Engineer: The target is a (2Fe-2S) ferredoxin domain-containing protein from Cyanobacteriota, and the site is mostly loops, with some strand and helix. The binder is a nanobody, numbered sequentially rather than by an antibody scheme.

Target: MEPLPNAQPASLKRRCVMVCQYRSCDRSGSAAVLAAFRETNLPGVLISGSGCMGQCASGPTVRVMPDGTWYCRVKPEDVEAIATQHLQQDAPVERLLHSRFHPRFDFSD

Starting nanobody: QLQLVESGGGLVQAGGSMRLSCAASRNIEYFEMGWHRQAPGKQRELVAKIRGKAPSYADSVKGRFTISRDNTKNTVYLQMNSLKVEDTAVYYCAARDHEYFSHYWGQGTQVTVSS

Computed backbone of the complex, before any changes:
Amino acid sequence: MEPLPNAQPASLKRRCVMVCQYRSCDRSGSAAVLAAFRETNLPGVLISGSGCMGQCASGPTVRVMPDGTWYCRVKPEDVEAIATQHLQQDAPVERLLHSRFHPRFDFSD
Amino acid sequence: QLQLVESGGGLVQAGGSMRLSCAASRNIEYFEMGWHRQAPGKQRELVAKIRGKAPSYADSVKGRFTISRDNTKNTVYLQMNSLKVEDTAVYYCAARDHEYFSHYWGQGTQVTVSS
């Protein structure tokens, strides 16, 4: 019997996910977003509620540190995409990126 | 400031492959990195970009070109396969930094695809 190699996932980058809980974000459902992040149980990822991060009109807002990523209009159903694509695969979820903080190269010709 | 230096260009026969490298002077992990090209008489166009490990491509190169990065070497790559004469251009590495609204460009490397 040959033992299979131990296929542990590579260590995830250490990150802090901050979910804004301030007034306007709270009214937009950010408590449910925070709860959804806490259910993901990703090693090396801290999940924290935060005060106002200055983007309440775009709430619920989420930041990922130290990346500097700023997500806006995050719903609980978006949390799995952030957890799997961004936090596990290092691929930020472009549709949720705050366009002013994350200007992009454009394929327009 | 960030300096970008491209290398790996040259002459290649159509159908061939070539890998371009872009060495950055400091950590580029959180930059959006891109490859642009400019053919004679044409406007510069974005060919491929990458944020984190998420690549995107222009339709004209999709399936033939692959952008990748090695953050431990502060380097971005463009693997170009199934090259066509119309891929002949000067290829430029570029970076965008969301914190400083800065755009950085390399000096370019010539790629010439002969039939």
């Amino acid at each position: 019997m040959e033992p299979l190699p131990n296929a542990q996932p590579a260590s995830l980058k250490r990150r802090c996910v901050m979910v804004c809980q301030y007034r306007s974000c709270d009214r937009s459902g950010s408590a449910a977003v925070l709860a959804a992040f806490r259910e993901t149980n990703l090693p090396g990822v801290l999940i924290s509620g935060s005060g106002c991060m200055g983007q309440c009109a775009s709430g619920p807002t989420v930041r990922v540190m130290p990346d500097g990523t700023w997500y806006c209009r995050v719903k609980p159903e978006d949390v799995e995409a952030i957890a799997t694509q961004h936090l596990q695969q290092d691929a930020p979820v472009e549709r949720l990126l705050h366009s002013r903080f994350h200007p992009r190269f454009d394929f327009s010709d | 400031q960030l300096q970008l230096v491209e290398s790996g260009g040259g002459l290649v026969q159509a159908g061939g492959s070539m890998r371009l490298s872009c060495a950055a002077s400091r950590n580029i992990e959180y930059f959006e990195m891109g490859w642009h090209r400019q053919a004679p008489g044409k406007q510069r166009e974005l060919v491929a970009k990458i944020r984190g490990k998420a690549p995107s491509y222009a339709d004209s190169v999709k399936g033939r070109f692959t952008i990748s990065r090695d953050n431990t070497k502060n380097t971005v790559y463009l693997q170009m396969n199934s090259l066509k004469v119309e891929d002949t251009a000067v290829y430029y590495c570029a970076a965008r930094d969301h914190e400083y609204f800065s755009h950085y460009w390399g000096q370019g490397t010539q790629v010439t695809v002969s039939s």

Analyst: Every structure and binding effect we discuss is computed, not measured.

Engineer: In the binder, Y57 grazes target F107, H98 rests on target H102, and E99 has no steady partner. How does Y57W/H98Y/E99F look for binding?

Analyst: Poor; predicted binding deteriorates. No reliable pose emerges to show why.

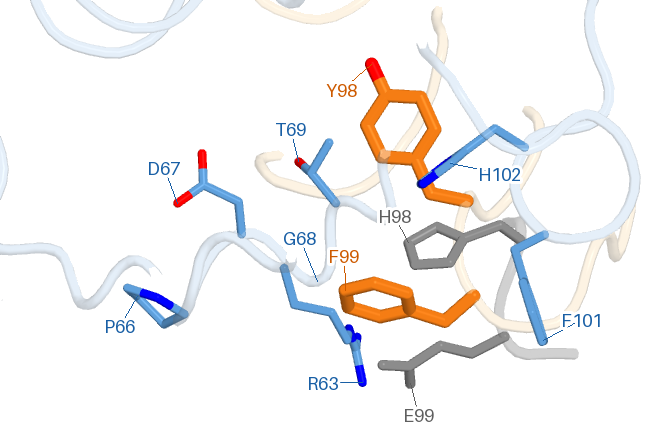
H98Y/E99F overlaid on the earlier pose near target G68 and H102, with old side chains gray, new ones orange and target residues blue. Here and below, any dashes link polar atoms that lie close in one sampled model; only those that persist from model to model count as bonds in the text.

Engineer: In CDR1, Y30 touches target P66 and D67, and E32 touches R104 and F105. Would Y30N/E32Y bind better or worse than the start?

Analyst: Far worse, by prediction, with no dependable pose. Asparagine may cover that loop less well than a ring.

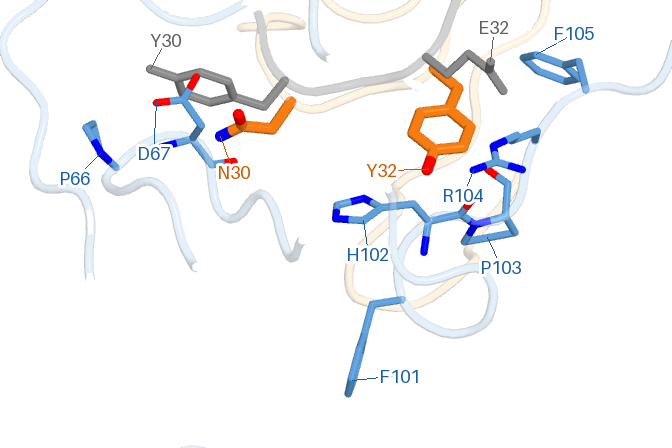
Y30N/E32Y overlaid on the earlier pose near target P66 and R104.

Engineer: In CDR2, K49 contacts target F105 and F107, K53 contacts D90, and A54 contacts A91. Would K49T/K53N/A54Y tighten or loosen the grip?

Analyst: Loosen it, the prediction says. Placement is uncertain, but tyrosine might crowd alanine's spot.

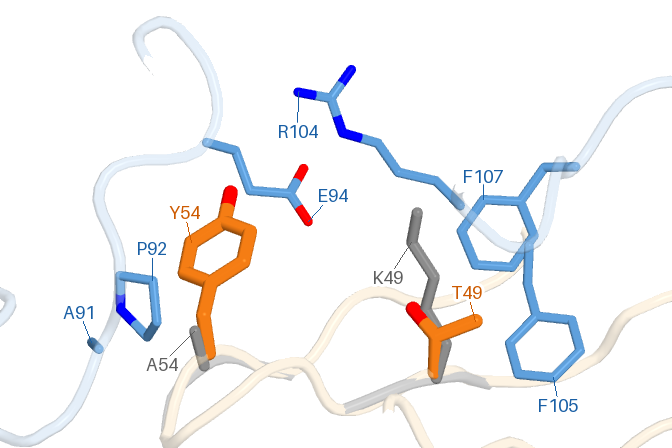
K49T/A54Y overlaid on the earlier pose near target A91 and F105.

Engineer: How does K53M/A54H look, at those same contacts with target D90 and A91?

Analyst: Very poor; modelled binding drops sharply, without a trustworthy pose. Added bulk at 54 and lost charge at 53 are both suspects.

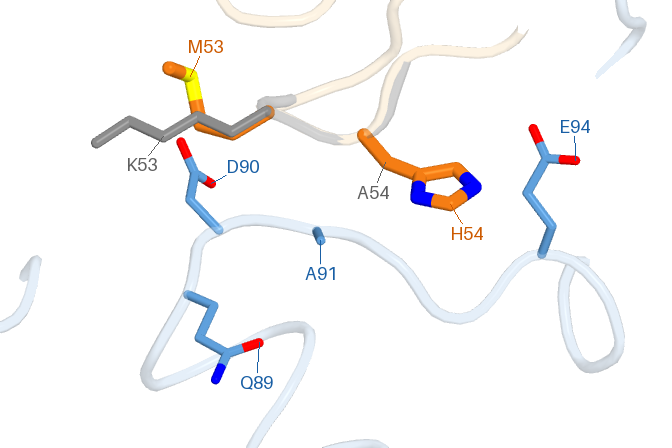
K53M/A54H overlaid on the earlier pose near target D90 and A91.

Engineer: CDR2's R51 touches target P92, L97 and P103, while K53 meets D90 and CDR3's H98 meets H102. Would R51W/K53R/H98Y bind better or worse?

Analyst: Better, by prediction, making this the best design so far. W51 keeps target P92 and L97, trading the P103 hydrogen bond for packing against H102 and R104, which Y98 also touches. R53 keeps the backbone bond to target D90, and binder E32 gains a salt bridge to R104. Larger rings may fill the site better, though no edit is isolated.

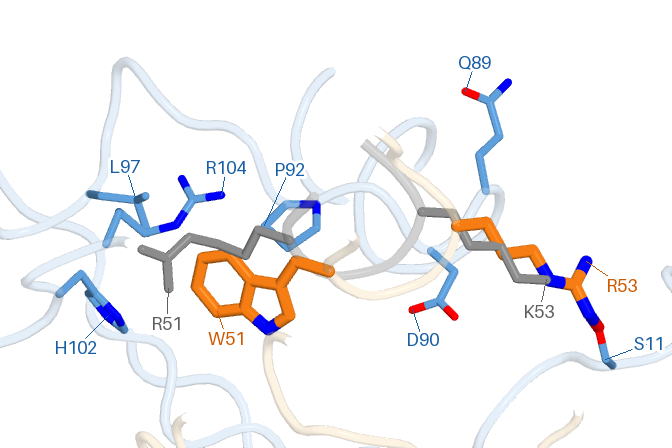
R51W/K53R near target D90, P92 and H102.

Engineer: Building on that, binder Y30 touches target K13, P66 and D67, G34 grazes F105, and R96 contacts P103 and F105. Would Y30N/G34R/R96Y tighten or loosen the grip?

Analyst: Loosen it greatly, as modelled. With no credible pose, the cause stays open, though Y30N features in a second loss.

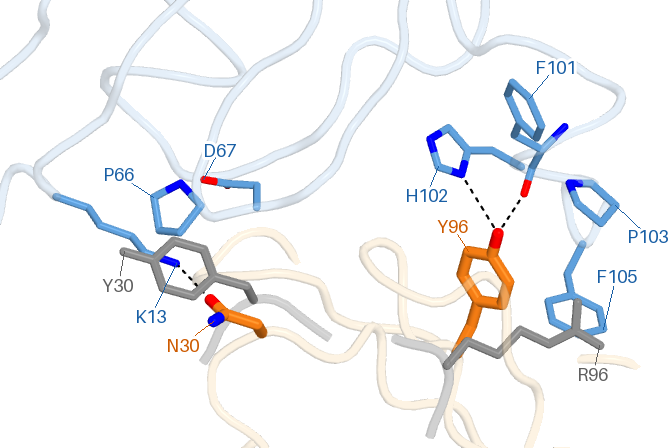
Y30N/R96Y near target P66, P103 and F105.

Engineer: Binder Y57 still grazes target F107, and E99 now lies against M65. How does Y57W/E99F look?

Analyst: Poor; predicted binding weakens. W57 brushes target F105 and F99 keeps M65, but the pose shifts. Binder E32 loses its salt bridge to R104 and hydrogen bond to F105, which may explain the decline.

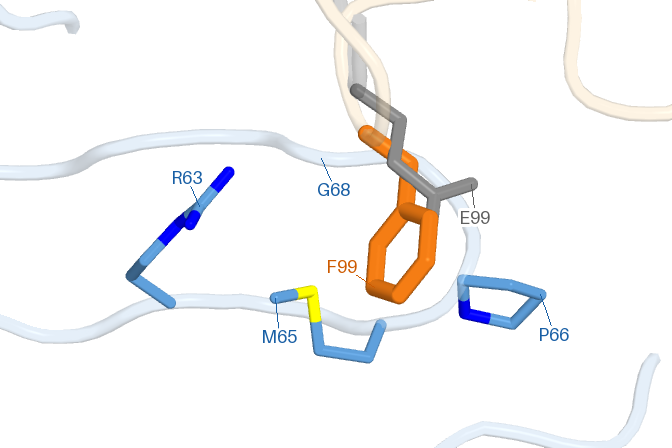
E99F near target R63 and M65.

Engineer: Binder W51 touches target P92, L97, H102 and R104, R53 meets D90, and E99 meets M65. Would W51R/R53K/E99Q bind better or worse?

Analyst: Far worse in the prediction, with no settled pose. Undoing two of the retained edits plausibly removes useful packing.

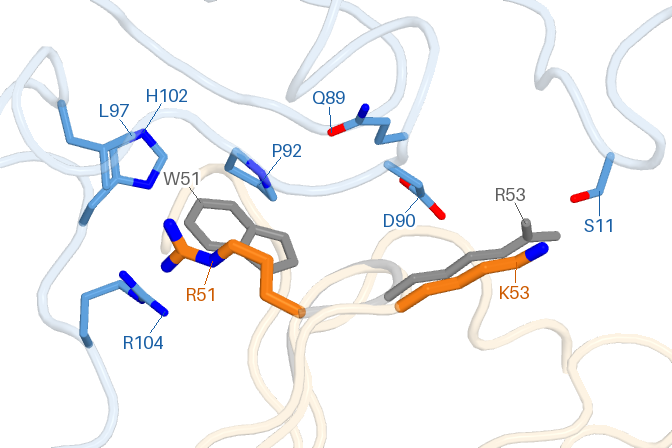
W51R/R53K overlaid on the earlier pose near target D90 and P92.

Engineer: Would W51Y/E99F, at those contacts around target P92 and M65, tighten or loosen the grip?

Analyst: The expected grip is much looser. There are no dependable contacts to explain it, and either edit could be responsible.

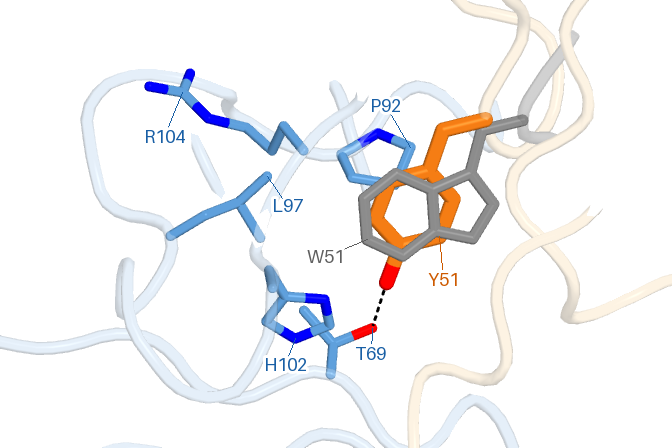
W51Y near target T69, P92 and H102.

Engineer: Binder E29 touches target K13, E99 touches M65, and binder F101 meets the target's own F101. How does E29S/E99Y/F101Y look?

Analyst: Very poor; computed binding falls steeply, and the pose is unresolved. Removing two acids near a partly basic surface might contribute.

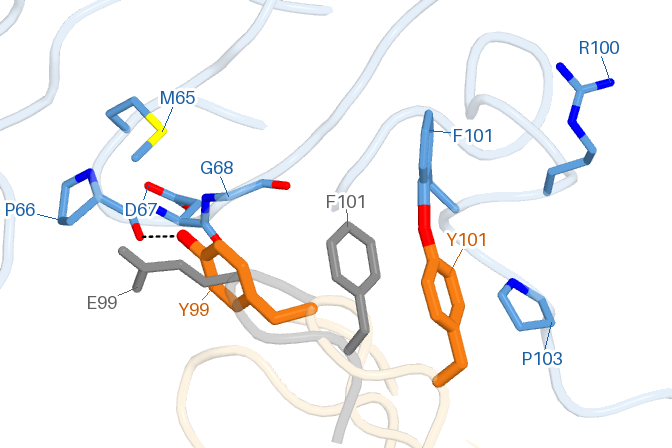
E99Y/F101Y near target M65 and F101.

Engineer: E29R/Y30L/F101W changes the residues touching target K13, P66, D67 and F101. Better or worse than the best design so far?

Analyst: Far worse, by prediction. No pose is convincing, but arginine could repel target K13, and position 30 again loses its ring.

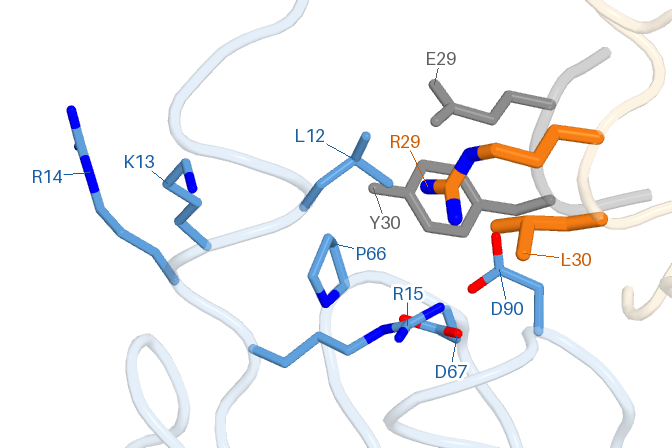
E29R/Y30L near target K13, P66 and D67.

Engineer: Binder K49 contacts target F105 and F107 but sits near positively charged R104, and the two F101 rings still meet. Would K49L/F101Y tighten or loosen the grip?

Analyst: Tighten it, as modelled, so both edits carry forward. L49 lies against target R104, while Y101 keeps its ring contact and hydrogen-bonds to W70. The pose shifts, bringing binder W51 onto target D67 and T69, while binder E32 leaves F105. Relieved repulsion and the added hydroxyl could both help.

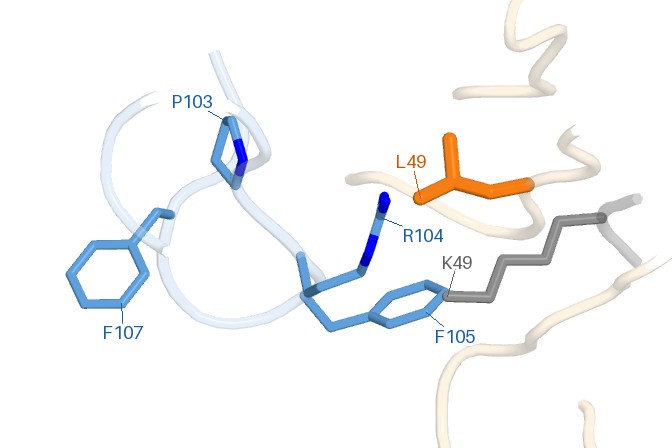
K49L near target R104 and F105.

Engineer: Now binder L49 touches target R104, W51 spans D67, T69, P92, L97 and H102, and Y98 contacts R63, G68 and H102. How does L49K/W51R/Y98H look?

Analyst: Very poor; predicted binding deteriorates badly. K49 regains target F105 and F107 and forms a salt bridge with E94, but R51 keeps only P92 and L97, and H98 only H102. The shifted pose also pulls CDR1 off target K13. Broad aromatic packing seems worth more than the gains.

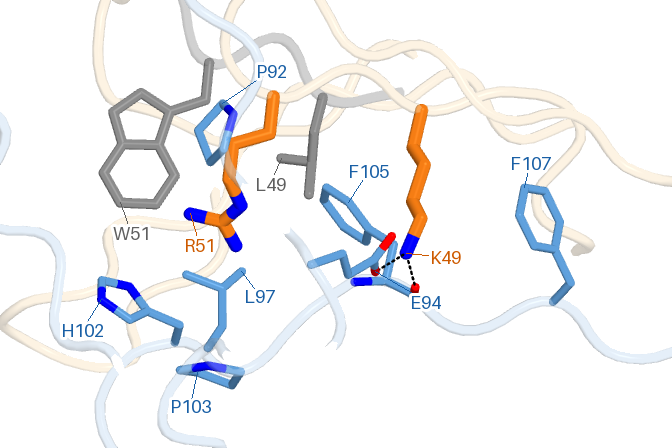
L49K/W51R near target P92, E94 and F105.

Engineer: Binder F31 has no steady partner, L49 touches target R104, and R96 skims P103 and D109. Would F31L/L49K/R96E bind better or worse?

Analyst: Far worse, the prediction says, without a reliable pose. Restoring lysine may revive the repulsion with target R104.

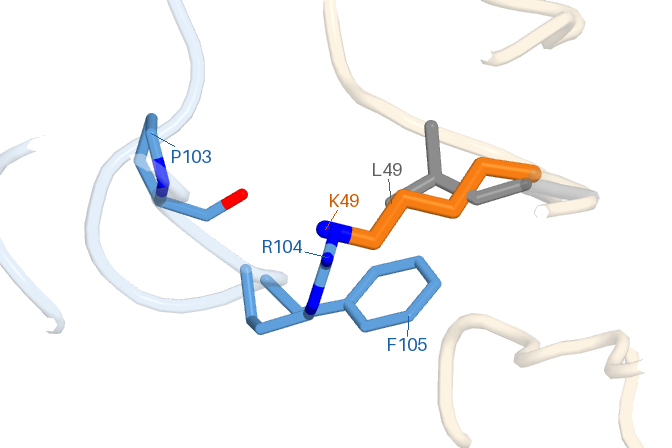
L49K overlaid on the earlier pose near target R104 and F105.

Engineer: F31L/W51Y/E99V changes that partnerless residue, the ring between target D67 and H102, and the contact with M65. Tighter or looser?

Analyst: Tighter, by prediction, giving a new best design so far. Y51 hydrogen-bonds to target T69 and the D67 backbone while keeping P92 and H102. V99 rests on target M65, and L31 has no steady contact. Tyrosine's hydroxyl may suit this polar edge, but W51Y lost earlier alongside E99F, so context apparently matters.

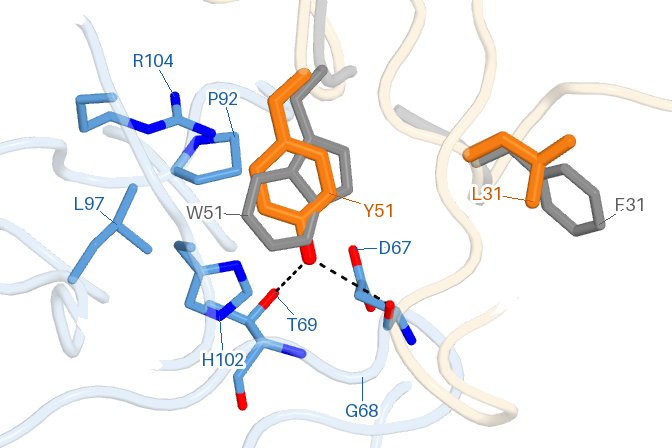
F31L/W51Y with target D67, T69 and P92.

Engineer: Binder L49 now touches target F105, Y51 holds those hydrogen bonds, and Y98 contacts R63, G68 and H102. How does L49V/Y51D/Y98K look?

Analyst: Very poor; modelled binding is much weaker and placement uncertain. Swapping two rings for charges probably sacrifices packing.

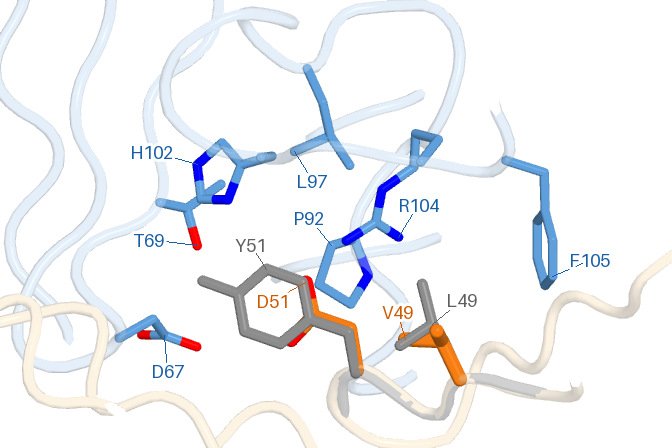
L49V/Y51D overlaid on the earlier pose near target D67 and F105.

Engineer: Binder Y51 bonds to target D67 and T69, S56 grazes E94, R104 and F105, and A58 touches F105. Would Y51H/S56K/A58I bind better or worse?

Analyst: Far worse, as computed. K56 forms a salt bridge with target E94 and, like I58, reaches F107, but H51 keeps only P92. Binder E29 and E32 lose their salt bridges too, and these losses likely outweigh the gains.

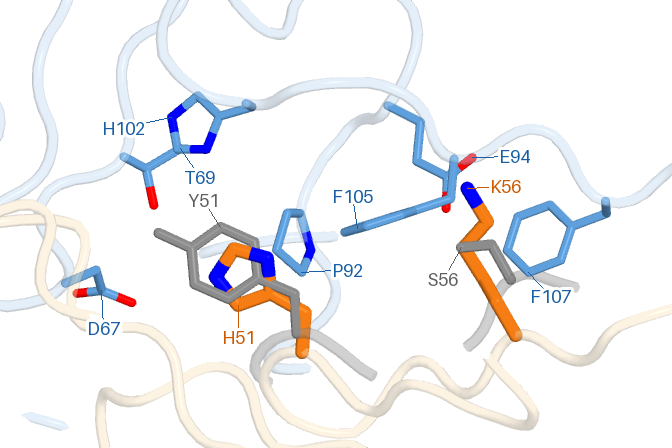
Y51H/S56K near target T69, P92 and E94.

Engineer: Binder Y30 covers target K13, P66 and D67, A54 touches A91, and Y101 now bonds to R63 while touching F101. Would Y30Q/A54D/Y101L tighten or loosen the grip?

Analyst: Loosen it severely, by prediction. No clear pose results, though losing two more rings is a plausible cause.

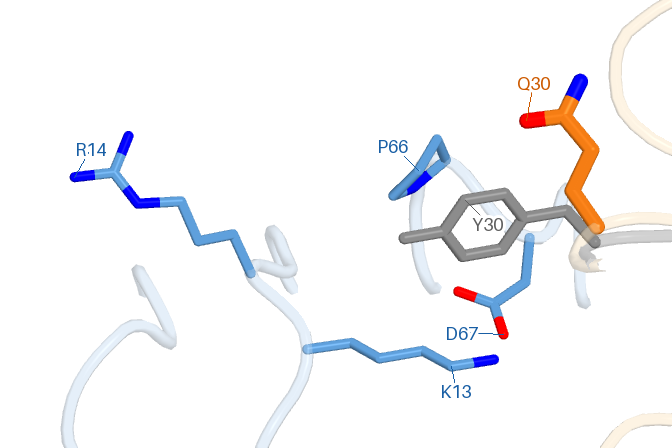
Y30Q overlaid on the earlier pose near target K13 and P66.

Engineer: Binder Y51 still bonds to target D67 and T69, R96 skims P103, and V99 touches M65. How does Y51W/R96E/V99E look?

Analyst: Very poor; expected binding drops sharply, with no trustworthy pose. W51 and E99 both served in earlier best designs, so suspicion falls on the charge reversal at 96, though it is never tested alone.

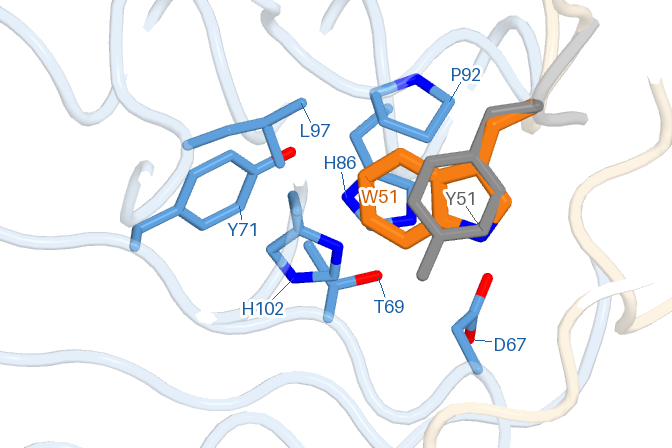
Y51W overlaid on the earlier pose near target D67, T69 and H102.

Engineer: Which design is best overall?

Analyst: The one carrying F31L/K49L/R51Y/K53R/H98Y/E99V/F101Y. It is predicted to bind far better than the start, with moderate confidence in its interface.

Final nanobody: QLQLVESGGGLVQAGGSMRLSCAASRNIEYLEMGWHRQAPGKQRELVALIYGRAPSYADSVKGRFTISRDNTKNTVYLQMNSLKVEDTAVYYCAARDYVYYSHYWGQGTQVTVSS

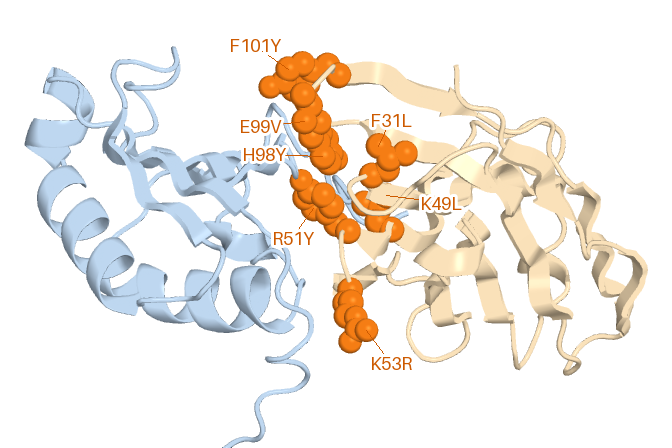
The whole final complex, target pale blue and binder pale orange, with side chains that differ from the start as orange spheres.

Engineer: What does this target want from a binder?

Analyst: The predictions favor tyrosines, which combine a flat packing surface with a polar tip: binder Y30 on target K13, P66 and D67; Y51 among D67, T69, P92 and H102; Y98 on G68 and H102; and Y101 on R63 and F101. They favor acids at binder 29 and 32, facing target K13 and R104. Nonpolar binder L46, L49 and A58 meet target F105, with compact A54 on A91 and V99 on M65, while binder R53 holds target D90 through a backbone bond.

They disfavor removing the ring at binder 30, restoring positive charge at 49 or 51, enlarging 54, replacing R96, or placing an aromatic at 99. Because the edits come in groups, each preference remains an inference.